The target was a flavodoxin-like domain-containing protein from Veillonella montpellierensis.

Target sequence: MNEIAVVYSTLTGNTKLVAEAVAKALDTTAIFDVKEAPDVSAYDKICVGYWVDRGTADASTRDFMATLHEKEVFVFGTLGANPLSPHGEHSKVAAAGCVPADCHVVGSFICQGKIDPKIIEMFKKMPLTNSHAATEENQQLWADAESHPNEEDLQAAMTAARAAFHK

Starting minibinder sequence: QPPLTPQEQALFDKFKEFWLQIKDFFPDVDEEMLRQFVRTFFAEYGGEGELSEATFENFVLQFLNEVDKR

Predicted structure:
Amino acid sequence: MNEIAVVYSTLTGNTKLVAEAVAKALDTTAIFDVKEAPDVSAYDKICVGYWVDRGTADASTRDFMATLHEKEVFVFGTLGANPLSPHGEHSKVAAAGCVPADCHVVGSFICQGKIDPKIIEMFKKMPLTNSHAATEENQQLWADAESHPNEEDLQAAMTAARAAFHK
Amino acid sequence: QPPLTPQEQALFDKFKEFWLQIKDFFPDVDEEMLRQFVRTFFAEYGGEGELSEATFENFVLQFLNEVDKR
């Protein structure tokens, strides 16, 4: 019987990929898309995966979190931009804050999701005076976004998940 | 603020798939700004024929440059 359930909400598949890595790291086959309306009442330990929407967890994830009661919760997410940016850091904090007060957040993780290479090519065509243009630092971020979530992201998520539940 | 026409809604829906991938680079841009840009594009585009990949790319580039001016 699985000790831990993983429930994720995904927009373009990025959060699902991370959720699968987390489930593997915790040796659980209890992994569910939030759209399945999974009943997690049998699990004391829940991993909840979101995508960033307007600076916090997406609505489906927030609705699911609101149903949790007296759980240990590991929160993980993806966003389309630099997770270490002010927006990324704020979103991570806000998403974890959606977990009900009678639950215990045991860890939090966020990483960058894949961005279509065609979009990155469009950023390269913007004038360098544009605040979102491909400056040297942004050029590296755009290139990295094409390859994310990468193996390093997945390993970091797995490490965070194991640490959260002392595995 | 008037609802989008059916033609405008179709472009908005296609563009939204693109927008959802980049929105975290532009956290201050909301959906109403996106809708207004769609309306502006149709006023200039004329609504003729099928939206080609090249025309859609030009729409996206115009949008990205316009949001940067703000």

All the structures and binding effects described here were predicted by computer, and none was measured.

The first mutant changed asparagine 65 to glutamate, in the binder's third helix. Checked in silico, it looked like a wash. Neither version settled convincingly on the target, so there were no reliable contacts to compare, and the starting design remained the reference.

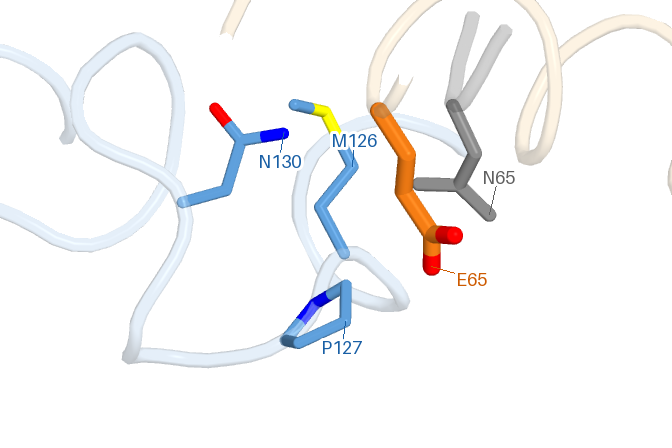
Asparagine 65 to glutamate near the target's Met126, Pro127 and Asn130, with the old side chain gray, the new one orange and target residues blue. Dashes in these pictures mark polar contacts in a single prediction; the description keeps to bonds found in a majority of the models.

The way I read the prediction, aspartate 68 to glutamine was a non-event for binding. Removing this negative charge from the third helix left the binder's placement uncertain, and the swap was set aside.

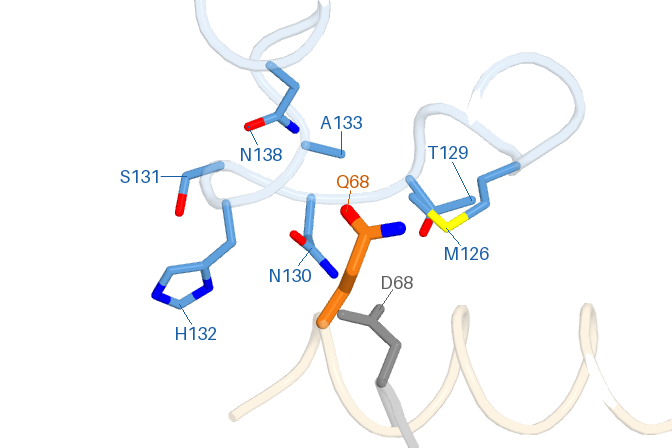
Aspartate 68 to glutamine, with target residues including Asn130, Ser131 and His132.

Relative to the reference, a mutant pairing aspartate 24 to lysine with phenylalanine 25 to lysine was predicted to bind worse. It replaced an acid and an aromatic ring in a binder loop with positive charges. With no trustworthy pose before or after, contacts could not explain the drop.

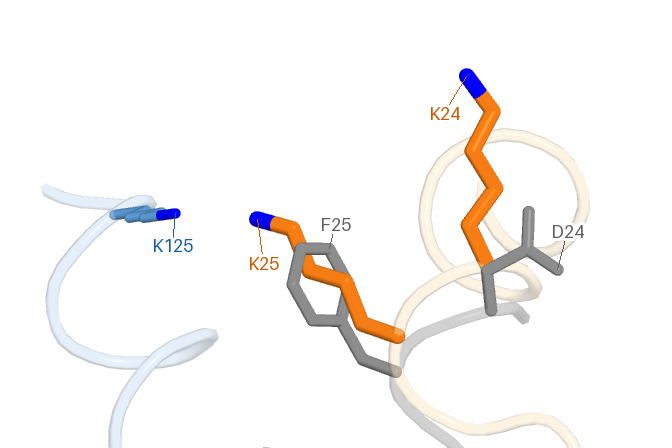
Aspartate 24 to lysine and phenylalanine 25 to lysine near the target's Lys125, with the old binder laid onto the new pose.

Phenylalanine 18 to glutamate and lysine 23 to serine, when placed together in the reference, shifted predicted binding very favorably. The binder now had a well-defined pose. Glu18, in its first helix, formed a salt bridge and a backbone hydrogen bond with the target's Lys118. Ser23, in the following loop, rested against the target's Arg54 and hydrogen-bonded to its backbone.

A small polar residue plausibly suited the neighborhood of an arginine better than a long, positive lysine, though neither swap could be credited alone. This mutant became the reference.

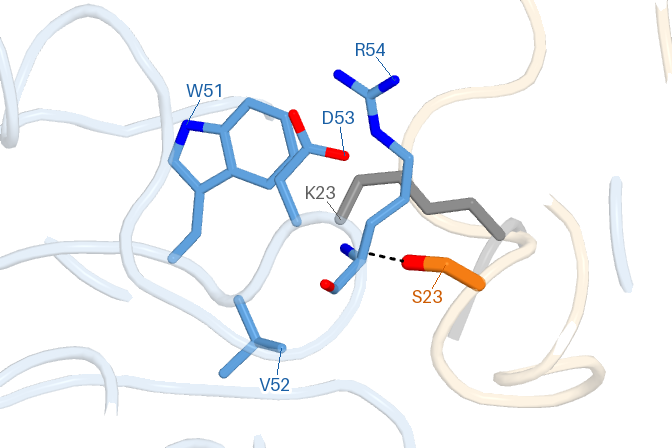
Lysine 23 to serine, beside the target's Trp51, Val52, Asp53 and Arg54.

With proline 27 to tyrosine and aspartate 68 to alanine, the binder's predicted affinity fell. Pro27 had sat against the target's His87, whereas the larger tyrosine lay on Arg54 and Gly55. Asp68 had hydrogen-bonded to the target's Ser131 and leaned on Asn130, but alanine, with no polar side chain, only grazed Asn130.

The binder's Ser23 and Asp24 also lost their hydrogen bonds to the target's Arg54 and His87, respectively. A few new contacts nearby apparently did not compensate. Either swap could have been responsible, and both were dropped.

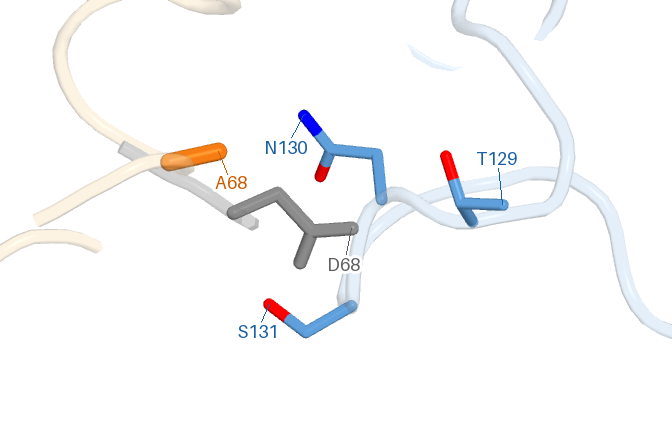
Aspartate 68 to alanine, beside the target's Thr129, Asn130 and Ser131.

Valine 60 to isoleucine, checked in silico, looked like a major downgrade. Val60, in the third helix, had packed against the target's Met122, and with isoleucine the binder no longer had a dependable pose. The swap added just one carbon, suggesting that this spot had little room to spare.

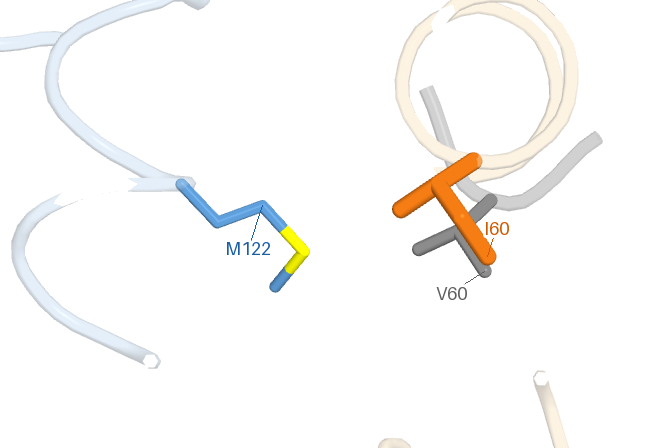
Valine 60 to isoleucine, next to the target's Met122.

As I saw it, tryptophan 19 to tyrosine was a predicted gain for binding. Both rings, on the binder's loop, lay against Lys118, Ile119 and Met122 of a target helix. The differences came next door, where the binder's Glu18 now packed against the target's Lys118 and its Gln21 hydrogen-bonded to the backbone of the target's Lys114. Perhaps the smaller ring covered the same greasy patch while letting its neighbors settle closer. Tyr19 joined the reference.

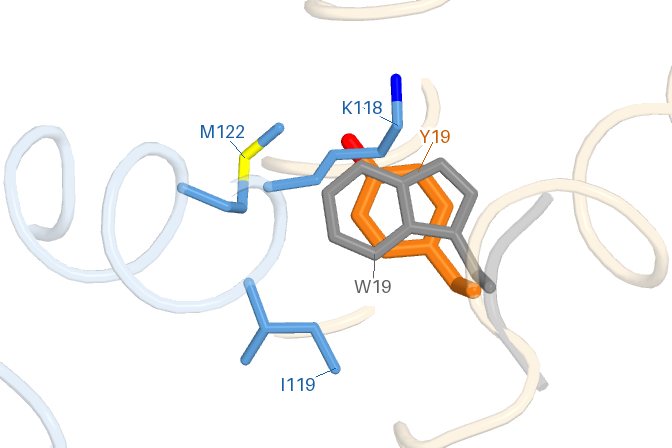
Tryptophan 19 to tyrosine, against the target's Lys118, Ile119 and Met122.

Compared with that reference, aspartate 68 to glutamate probably bound worse, according to the prediction. The longer acid kept the charge and still hydrogen-bonded to the target's Ser131, but it gave up the hydrogen bond to Asn130. The shorter reach of aspartate may have fitted this polar target loop better, and Asp68 stayed.

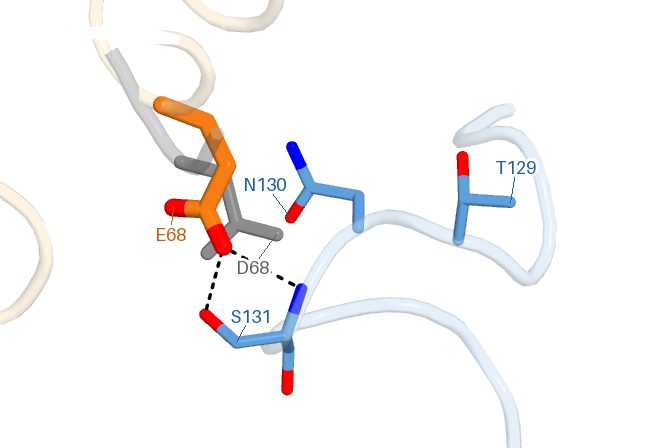
Aspartate 68 to glutamate, beside the target's Thr129, Asn130 and Ser131.

Putting isoleucine 22 to leucine into the reference shifted modelled binding unfavorably. Ile22, in the binder's loop, had packed against the target's Ile119, which leucine hardly reached, and the binder's Glu18 lost its packing against the target's Lys118. These side chains are the same size but branch at different points, so shape was the likely issue.

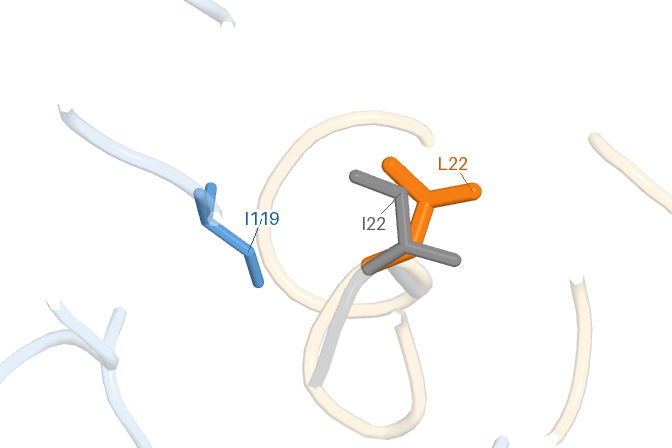
Isoleucine 22 to leucine, next to the target's Ile119.

When lysine 16 to phenylalanine was combined with isoleucine 22 to leucine, the expected affinity declined. Lys16, in the first helix, had been close to the like-charged Arg54 of the target, and phenylalanine found no lasting contact in its place. This time Leu22 did pack against the target's Ile119 and Met122, but the binder's Phe26 came away from the target's Phe123. Reaching Ile119 was evidently not enough, and the reference stood.

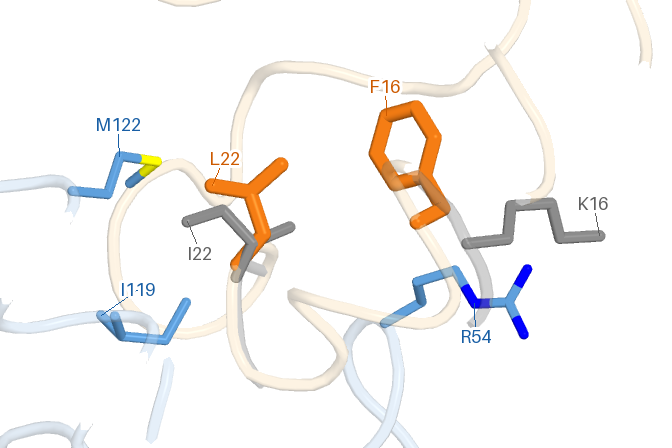
Lysine 16 to phenylalanine and isoleucine 22 to leucine, with the target's Arg54, Ile119 and Met122.

Lysine 16 to phenylalanine, checked alone in silico, looked like a severe downgrade. Removing a positive charge near the target's Arg54 might have been expected to help, yet the binder's placement became unreliable. Lysine may have supported the binder's own structure better than a greasy ring. The contacts did not settle that, nor why the double mutant had suffered less.

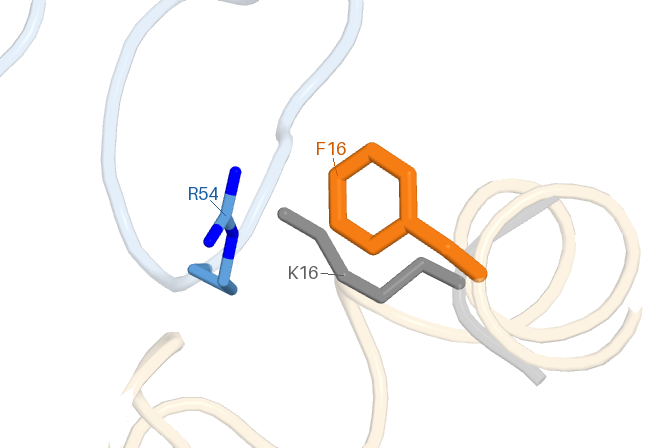
Lysine 16 to phenylalanine, near the target's Arg54.

To my eye, the prediction made leucine 20 to proline a gain for binding. Proline sat against the target's Leu11 and Trp51 just as leucine had, and the binder's Tyr19 actually lost contact with the target's Ile119, so the contacts did not explain the improvement. Proline restricts the backbone and may have helped hold the loop in a suitable shape. Pro20 was carried into the reference.

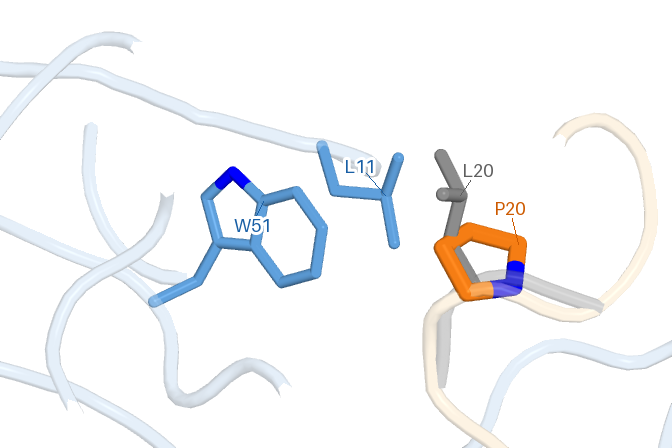
Leucine 20 to proline, against the target's Leu11 and Trp51.

Next to the reference, leucine 61 to methionine plus leucine 64 to proline was predicted to bind far worse. In the third helix, Leu61 had covered the target's Met122, Lys125 and Met126, whereas methionine kept only Lys125. Pro64 still touched the target's Met126, as leucine had.

The binder's loop contacts shifted too, with Pro20 leaving the target's Trp51 and Ser23 trading its hydrogen bond to the target's Arg54 for one to Asp53. Proline often distorts helices, which made it a suspect, but the swaps were not separated. Both leucines stayed.

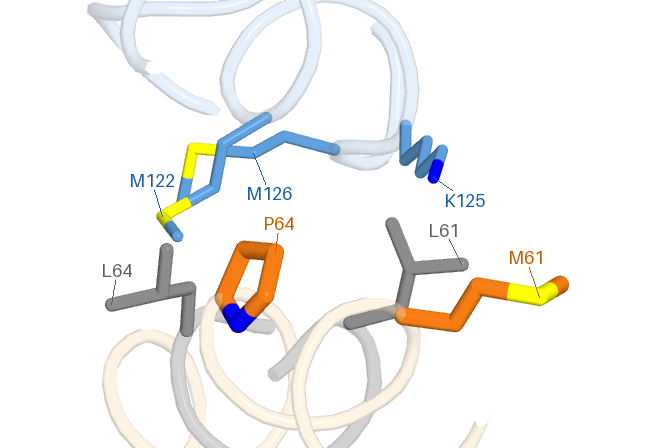
Leucine 61 to methionine and leucine 64 to proline near the target's Met122, Lys125 and Met126, with the old binder laid onto the new pose.

Glutamate 18 to lysine, once placed in the reference, moved computed binding in a favorable direction. The charge reversal removed the salt bridge to the target's Lys118, although the new lysine still packed against it. The binder's Tyr19 regained the target's Ile119, and its Gln21 moved from the target's Asp116 and Ile119 to Leu11 and Trp51, while its Leu61 lost the target's Met122.

The salt bridge was evidently dispensable, and the repacked loop may have been worth more. Lys18 entered the reference.

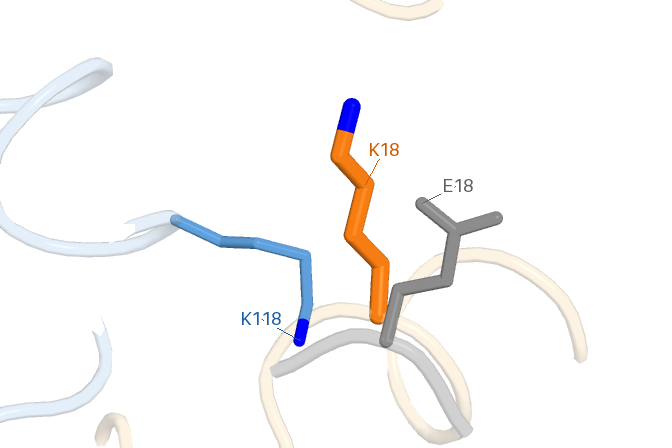
Glutamate 18 to lysine, alongside the target's Lys118.

With glutamine 62 to phenylalanine, predicted affinity fell sharply. Neither side chain made a persistent contact with the target, so the effect was presumably indirect. In the same third helix, Glu57 and Leu61 stopped packing against the target's Lys125 and Met126, respectively, and the binder's Ser23 lost a backbone hydrogen bond to the target's His87. New contacts appeared at the target's Met122 and Asn130, but the bulky ring may have disturbed how the helix sat. Gln62 was retained.

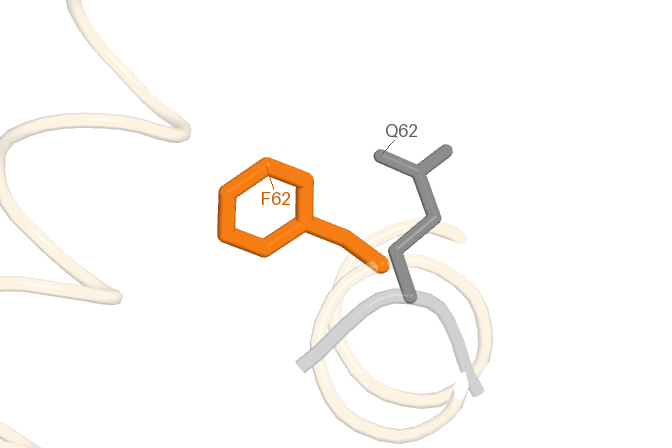
Glutamine 62 to phenylalanine, with no target residue close enough to be drawn.

Leucine 64 to methionine together with aspartate 68 to glutamate looked like a downgrade in silico. Met64 packed against the target's Met122 and Met126 just as leucine had, and Glu68 preserved the contacts with its Asn130 and Ser131, so the contacts offered no explanation. Glutamate had already fared worse alone in an earlier reference, leaving methionine's role unclear. Neither swap was kept.

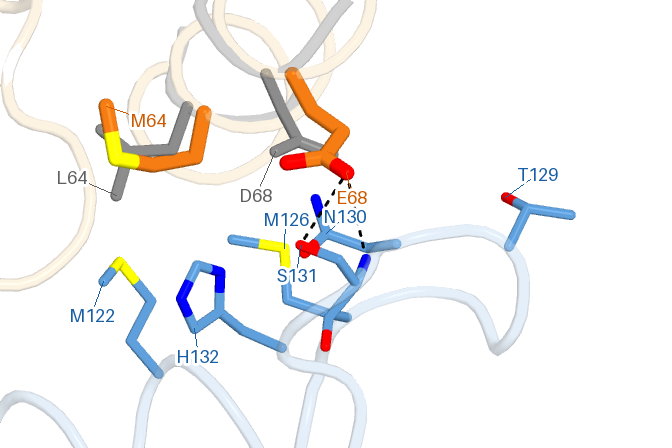
Leucine 64 to methionine and aspartate 68 to glutamate, with target residues including Met122, Met126, Asn130 and Ser131.

The best design overall was the reference carrying Lys18, Tyr19, Pro20 and Ser23. It had a well-defined modelled interface and was predicted to bind far better than the starting design.

Final sequence: QPPLTPQEQALFDKFKEKYPQISDFFPDVDEEMLRQFVRTFFAEYGGEGELSEATFENFVLQFLNEVDKR

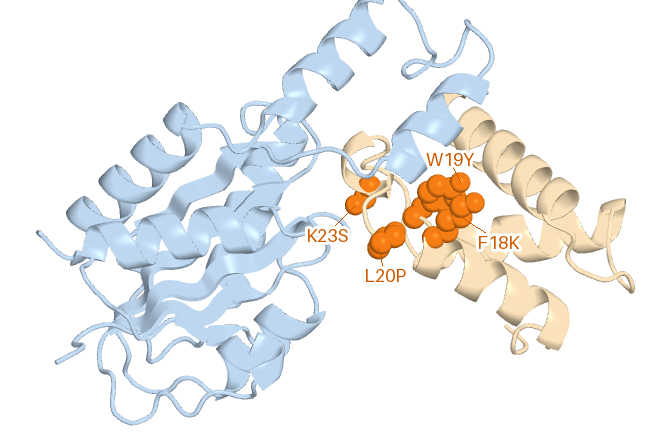
The whole final complex, with the target pale blue, the binder pale orange and the side chains that differ from the start as orange spheres.

For this target, the predictions favored a closely fitted binder loop. That meant tyrosine at 19 and isoleucine at 22 against the target helix around Ile119, proline at 20 against the target's Leu11 and Trp51, and a small polar serine at 23 by its Arg54. The binder's Asp24 hydrogen-bonded to the target's Gly80 and His87, and its Phe25 and Phe26 packed against the target's Phe123 and His132, though none of these was varied alone.

On the third helix, the predictions favored keeping valine at 60 and leucines at 61 and 64 over the target's Met122 and Met126, with a short acid at 68 for its Ser131. The binder's Glu31 and Glu57, both untested, formed salt bridges with the target's Arg54 and Lys125. Charge pairing alone was a poor guide, however, since lysine was preferred to phenylalanine at 16 and to glutamate at 18 despite positive target neighbors.

The predictions argued against phenylalanine at 16 or 62 and, less certainly, proline within the third helix. They also disfavored seemingly mild swaps at fitted positions: leucine at 22, isoleucine at 60 and glutamate at 68.